# A nanobody against chromosome segregation ATPase

Target, chromosome segregation ATPase: MSARELQDQLNALREQLDKNPPLTEAEREDLNALMRKIELELELETKTKDVNLADNVNLAVDRFEIEHPTLAATLRQIGTALHSMGI

Starting nanobody, numbered sequentially along the chain: QVQLVESGGGLVQAGGSLRLSCAASGSISNVTLMGWYRQAPGKERELVAAIFKGGGTEYADSVKGRFTISRDNAKNTVYLQMNSLKPEDTAVYYCNFLLFVEDEDSDEFRRYWGKGTPVTVSS

Predicted structure:
């Protein structure tokens, strides 16, 4: 259940980005890089050095909440799914 | 049900080049990423390069500018072009696919690893 939720929310985030929201280039790259970090963490499963992944997702929620509430909602659900998977 | 076959490793002198290939057999869908890892004796396995569903790439700092990851989705194959090889690149190189698998019992992310192909760079 959590893995399907994570997959669905990553896809939703990609679709939202494909609609060209009014993001700066830096904001867009930061979101793409966050998605890549999440996906790399799934590959390694454990022993990653990136102990800050959950914090980075929470920071992104806060960063985008006011100007981009749909993106922030998607990021929040990603964080919940990651937590449920023990990441 | 998914099997990964690496090829292209071997012995090469410093400054030389190798091209690694990894072909996946079986039904491949929902590929999240394809990647190359390496492990030298006495060291932890480390990411070398990854290519993501959307086309983005990540490289280890130690290989940026020398290695290039690419893919052929029609053949379910990932490649690693390794140029300007150094003795420090000596390792066993493993390919990896991360798939999202929809199973009757549960959906999950599954990792598939090749057996590894040894690369030795002599000085």
């Amino acid at each position: 259940m959590s893995a399907r939720e994570l997959q669905d929310q990553l896809n939703a985030l990609r679709e939202q980005l494909d609609k060209n929201p009014p993001l700066t280039e830096a904001e867009r790259e930061d979101l793409n890089a966050l998605m890549r970090k999440i996906e790399l963490e799934l590959e390694l499963e454990t022993k990653t050095k990136d102990v800050n992944l959950a914090d980075n997702v929470n920071l992104a929620v806060d960063r985008f909440e006011i100007e981009h509430p749909t993106l922030a909602a998607t990021l929040r659900q990603i964080g919940t799914a990651l937590h449920s998977m023990g990441i | 049900q998914v099997q990964l076959v690496e090829s292209g490793g071997g012995l090469v002198q410093a400054g030389g080049s190798l091209r690694l290939s990894c072909a996946a057999s079986g039904s491949i869908s929902n590929v999240t990423l394809m990647g190359w890892y390496r492990q030298a004796p006495g060291k932890e396995r480390e990411l070398v390069a990854a290519i993501f569903k959307g086309g983005g790439t990540e490289y280890a700092d130690s290989v940026k500018g020398r290695f290039t990851i690419s893919r052929d989705n029609a053949k379910n194959t990932v490649y690693l072009q390794m140029n300007s090889l150094k003795p420090e690149d000596t390792a066993v190189y493993y390919c990896n696919f991360l798939l999202f698998v929809e199973d009757e019992d549960s959906d999950e992310f599954r990792r598939y690893w090749g057996k590894g192909t040894p690369v030795t760079v002599s000085s």

All structures and binding effects described here were computed, and none was measured.

## CDR2 and the base of CDR3

The first variant was F52L+N96H. Binder F52 had rested against target R36, E39 and L40, and binder N96 against target E43. Predicted binding showed a large loss relative to the starting design, which remained the baseline. No reliable pose emerged, and neither edit could be blamed separately.

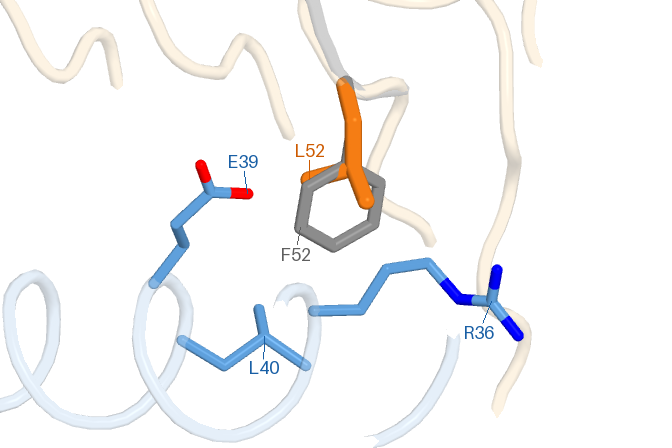
F52L overlaid on the baseline pose, with the old side chain gray, the new orange, and target R36, E39 and L40 blue. Only one of the repeated predictions is pictured each time, with dashes for its possible hydrogen bonds; the discussion ignores those that don't recur across predictions.

R111I replaced an arginine that hydrogen-bonded to the backbone of target L42 and touched E43 and E45. It seemed to leave predicted affinity higher, and became the baseline. Isoleucine kept contact with target E43, to which binder N96 now hydrogen-bonded. A compact, nonpolar side chain may have cost less to bury here.

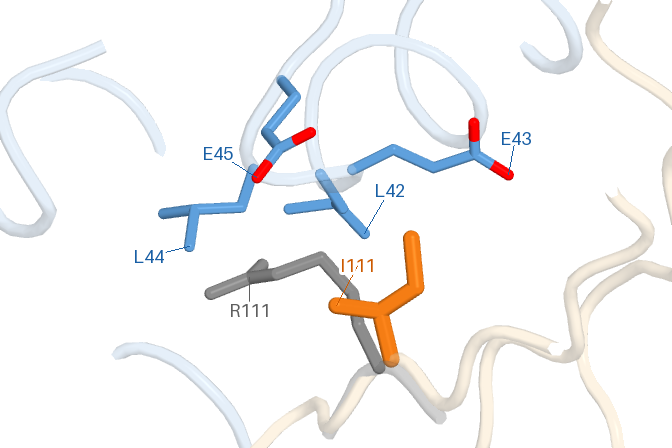
R111I beside target L42, E43, L44 and E45.

## The CDR2 and CDR3 loops

E58D+F100R changed a glutamate salt-bridged to target R36 and a ring lying on target A3, R4 and Q7. The modelled interaction was severely undermined, with no dependable pose. Aspartate may have been too short for the bridge, or arginine repelled by target R4.

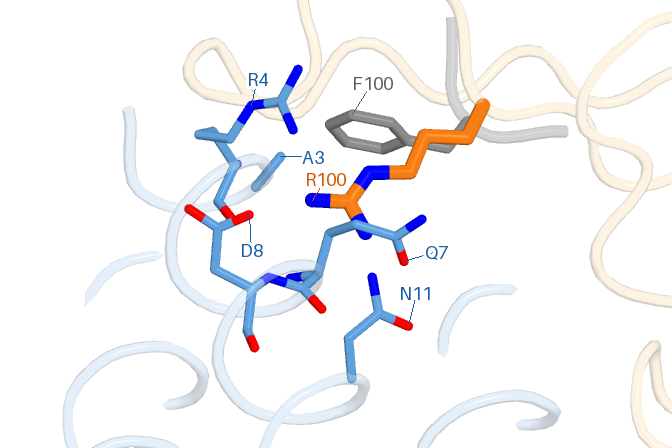
F100R overlaid on the baseline pose, near target A3, R4 and Q7.

In T57S+L98N+F100L, the original residues had respectively grazed target R36, touched L42, and covered A3, R4 and Q7. Predicted affinity declined steeply. The binder could not be placed with confidence; lost nonpolar packing in CDR3 was one possible cause.

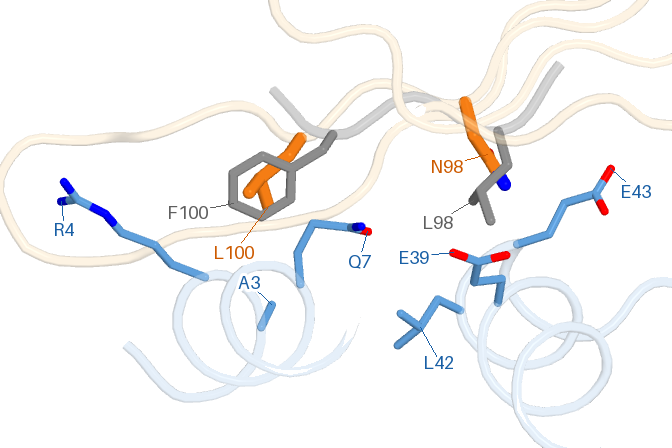
L98N+F100L near target A3, R4, Q7 and L42.

## CDR1 and its neighbours

T32R+K53S replaced a threonine touching target E39 and a lysine close to target R14. The computed verdict was stabilizing, and both edits joined the baseline. Binder R32 formed a salt bridge with target E39, hydrogen-bonded to Q7 and N11, and lay against L10, while binder S53 made no lasting contact. The new bonds, relief of repulsion between positive charges, or both probably helped.

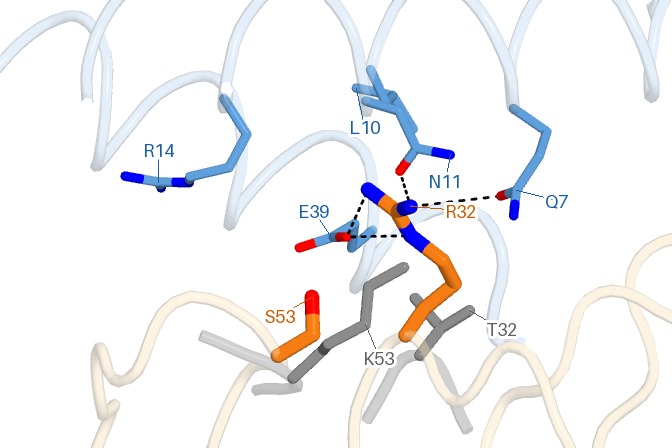
T32R+K53S with target Q7, L10, N11, R14 and E39.

## Along CDR3

L98M+F100Y+S106N altered the leucine on target L42, the ring on target A3, R4 and Q7, and a serine without a steady partner. The variant was expected to bind less tightly than the baseline. Methionine added contacts with target E39 and E43, and tyrosine kept the ring's partners, but binder E102 lost its salt bridge to target R4. That loss may have outweighed the extra packing.

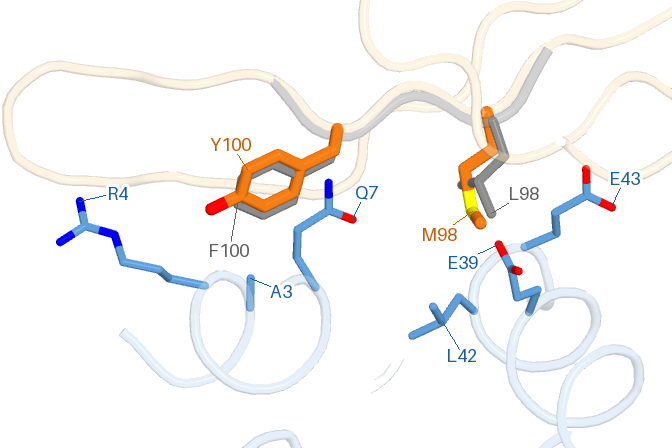
L98M+F100Y with target A3, R4, Q7, E39, L42 and E43.

I111R restored arginine where isoleucine had touched target E43. The result was a loss in predicted binding. Arginine hydrogen-bonded to the backbone of target L42, E43 and L44, but those bonds perhaps failed to repay the cost of stripping water from a charged group.

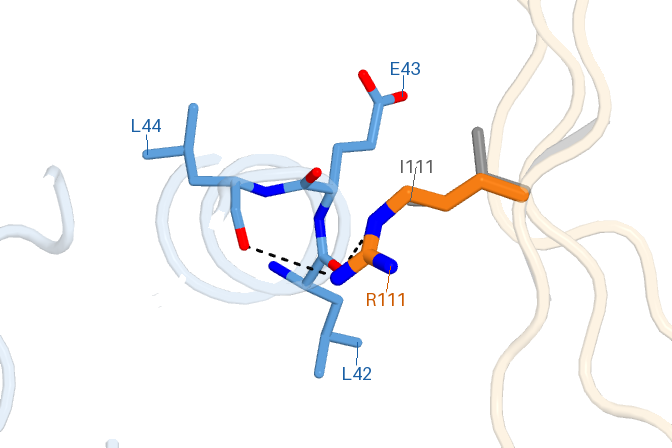
I111R beside target L42, E43 and L44.

A50V+F109L changed an alanine that brushed target L40 and a ring nestled among target A3, L6, Q7, L42 and M85. Modelled affinity appeared far lower, and no trustworthy pose was found. Leucine may have underfilled this largely nonpolar site, or valine crowded its surroundings.

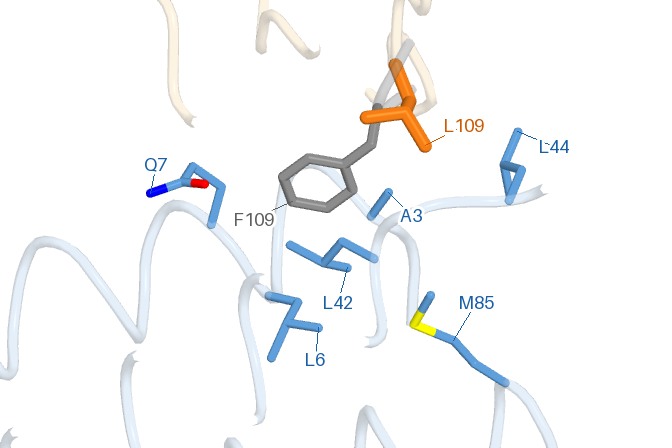
F109L among target A3, L6, Q7, L42 and M85.

F100G removed the side chain covering target A3, R4 and Q7. This edit alone badly undermined the predicted interaction and left the pose uncertain. The ring's packing was probably important, although glycine could also have loosened the loop.

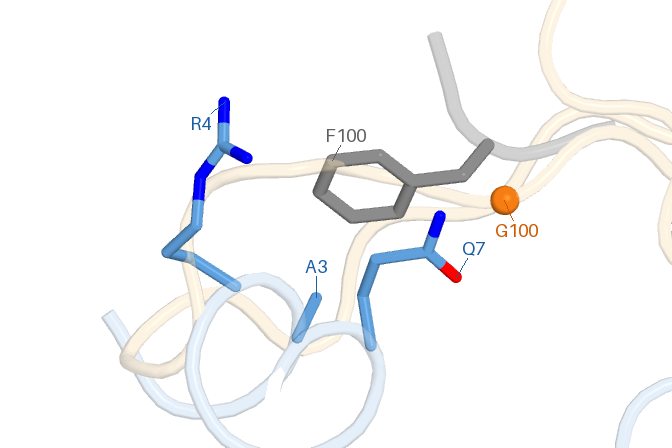
F100G overlaid on the baseline pose, with target A3, R4 and Q7.

E102Q+F109M replaced a glutamate paired with target R4 and the ring contacting target A3, L6, Q7, L42 and M85. Computed affinity fell sharply. The pose shifted: glutamine had no steady partner, methionine only skimmed target Q7 and E39, and binder R32 lost contacts and approached the like-charged target R14. Removing a salt bridge and a ring together may have unseated CDR3.

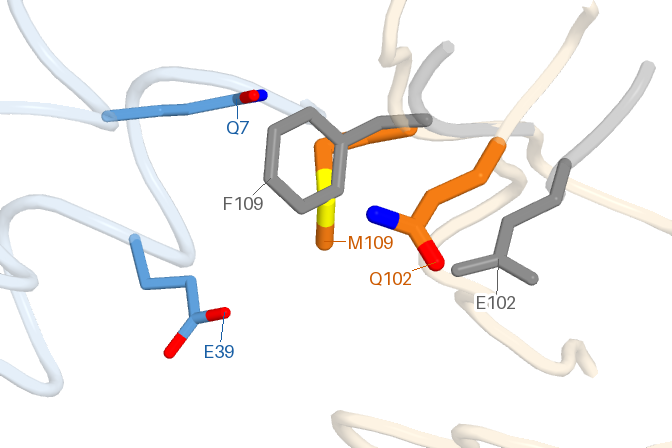
E102Q+F109M near target Q7 and E39, with the baseline binder overlaid on the variant's pose.

## The aromatic contacts

F52Y added a hydroxyl to the ring lying against target R36, E39 and L40. The prediction was strongly destabilizing. Tyrosine kept target R36 and E39 but lost L40, and binder D107 stopped packing against target R4. The polar hydroxyl may have kept the ring from settling against the leucine.

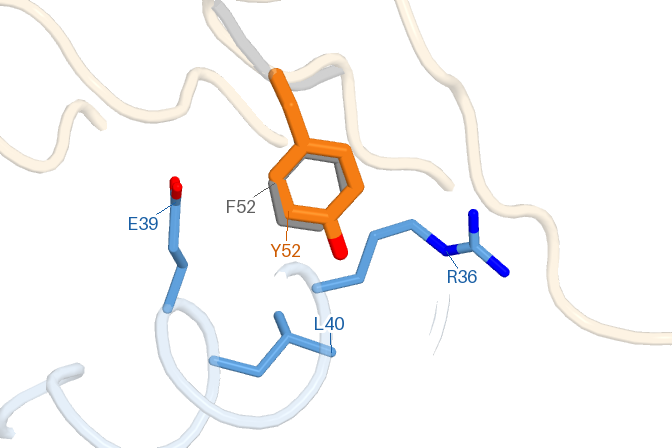
F52Y with target R36, E39 and L40.

F100I+F109I exchanged both CDR3 phenylalanines, which together covered target A3, R4, L6, Q7, L42 and M85. The variant was expected to bind far less tightly, and yielded no convincing pose. Since isoleucine is also nonpolar, ring size or flatness probably mattered at one or both positions.

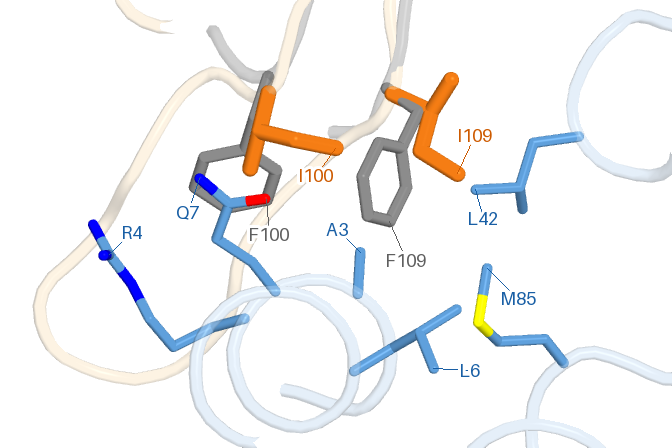
F100I+F109I overlaid on the baseline pose, with target A3, R4, L6, Q7, L42 and M85.

## Around the target's charged residues

N96H+L98E changed an asparagine hydrogen-bonded to target E43 and the leucine touching target L42. Predicted binding suffered a large loss. There was no reliable pose to inspect, but a new negative charge near target E39 and E43 could have been repelled.

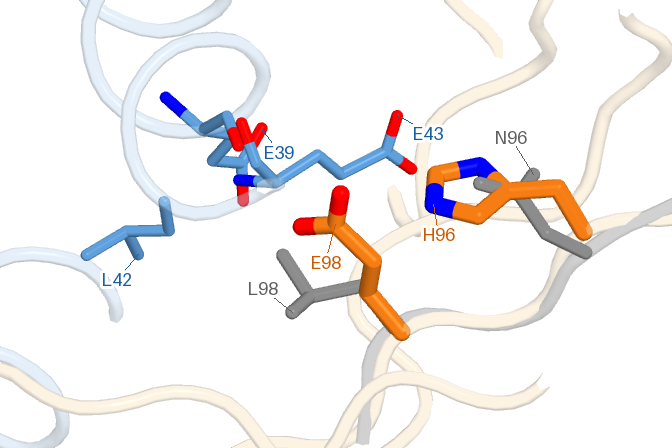
N96H+L98E overlaid on the baseline pose, with target E39, L42 and E43.

In T57S+E102Y+E108S, binder T57 had grazed target R36, binder E102 had formed a salt bridge with target R4, and binder E108 had brushed target A3. Predicted affinity came out higher, and all three edits entered the baseline. Tyrosine lay against target R4 and Q7 and hydrogen-bonded to D8, while both serines stayed peripheral. The backbone of binder G54 also gained a hydrogen bond to target R14. Tyrosine plausibly suited the acidic D8 better than glutamate had, though no variant isolated it.

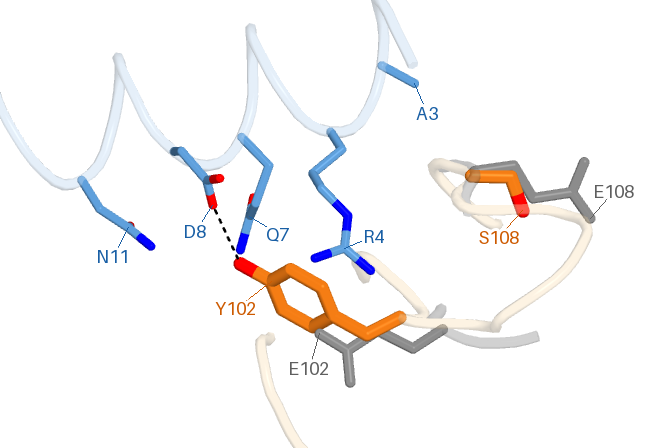
E102Y+E108S with target A3, R4, Q7, D8 and N11.

R32I+E58L+I111R replaced the arginine spanning target Q7, L10, N11 and E39, the glutamate paired with target R36, and the isoleucine now touching target E43 and E45. The modelled interaction was greatly weakened. Binder I32 touched only target E39, and binder L58 only target L40, while binder R111 gained backbone hydrogen bonds and a salt bridge to target E45. These gains apparently could not offset the lost polar network, and I111R had already been unfavourable alone.

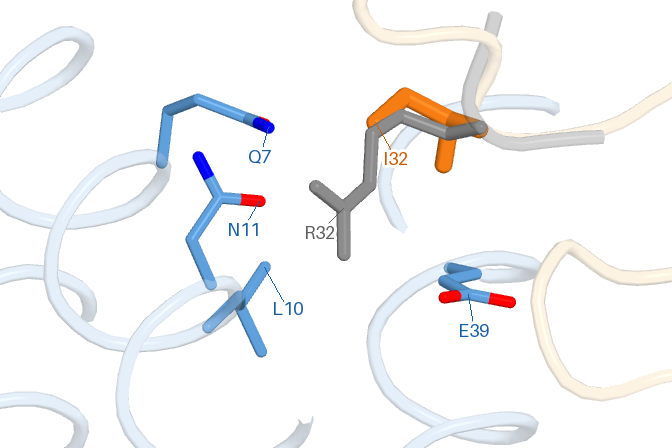
R32I with target Q7, L10, N11 and E39.

## CDR2 against the target helix

F52V+N96L changed the ring on target R36, E39 and L40 and the asparagine bonded to target E43. The computed verdict was heavily destabilizing. Valine missed target L40, and leucine touched E43 without a hydrogen bond. Either loss could have contributed, despite a new bond from binder S53 to target E39.

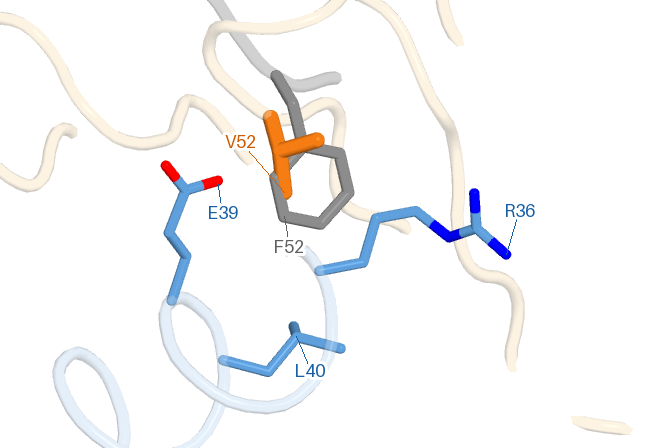
F52V with target R36, E39 and L40.

F52L changed only that ring, with its contacts to target R36, E39 and L40. Taken alone, it was predicted to bind far less tightly than the baseline. Leucine lost target L40; elsewhere, binder G54 lost target R14 and binder Y102 lost target Q7. The ring may therefore have helped seat the other contacts.

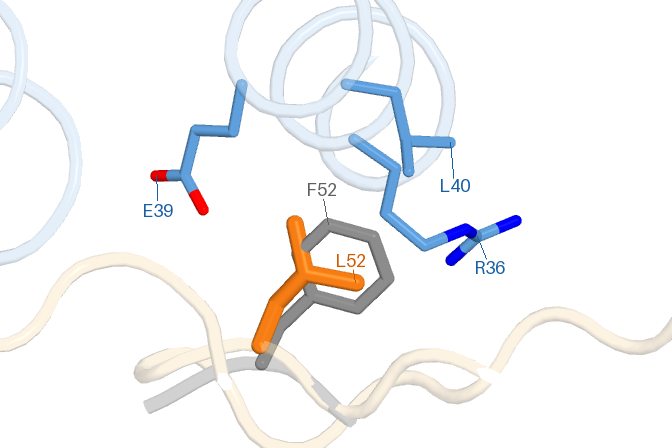
F52L with target R36, E39 and L40.

F52V put a still smaller side chain in place of the same ring on target R36, E39 and L40. The result was a large loss in predicted binding, even without N96L. The same contacts disappeared as with leucine, although binder E58 now reached target L40. Tyrosine, leucine and valine had all missed L40, suggesting that phenylalanine's fit there mattered.

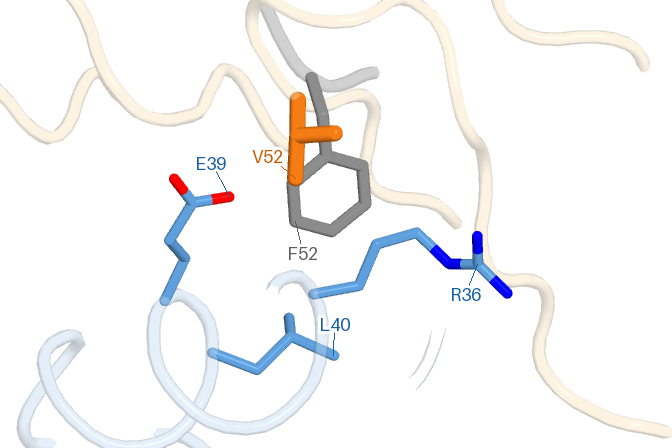
F52V beside target R36, E39 and L40.

## What this target wants from a binder

The best design carried T32R+K53S+T57S+E102Y+E108S+R111I and was predicted to bind far better than the start.

Its sequence: QVQLVESGGGLVQAGGSLRLSCAASGSISNVRLMGWYRQAPGKERELVAAIFSGGGSEYADSVKGRFTISRDNAKNTVYLQMNSLKPEDTAVYYCNFLLFVYDEDSDSFRIYWGKGTPVTVSS

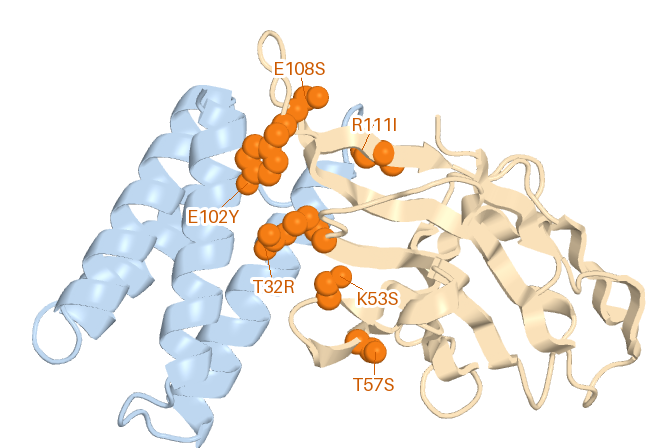
The final complex, with the target pale blue, the binder pale orange, and side chains that differ from the start as orange spheres.

The predictions favoured phenylalanine at three binder positions: 52 against target R36, E39 and L40; 100 over target A3, R4 and Q7; and 109 among target L6, L42 and M85. Nonpolar binder L98 and I111 added packing around target L42 and E43.

Around these, the favoured design matched polar partners: binder R32 with target Q7, N11 and E39; binder E58 and D107 with target R36 and R4, respectively; binder Y37 and N96 with target E43; and binder Y102 with target D8. Support for these pairings came from modelled contacts and combined edits, so their individual worth remained less certain.

The predictions argued against shrinking the three rings, adding a hydroxyl at binder position 52, or restoring arginine at 111. More tentatively, they discouraged positive charge near target R4 or R14 and negative charge near target E39 and E43. Extra contacts alone did not guarantee better predicted binding.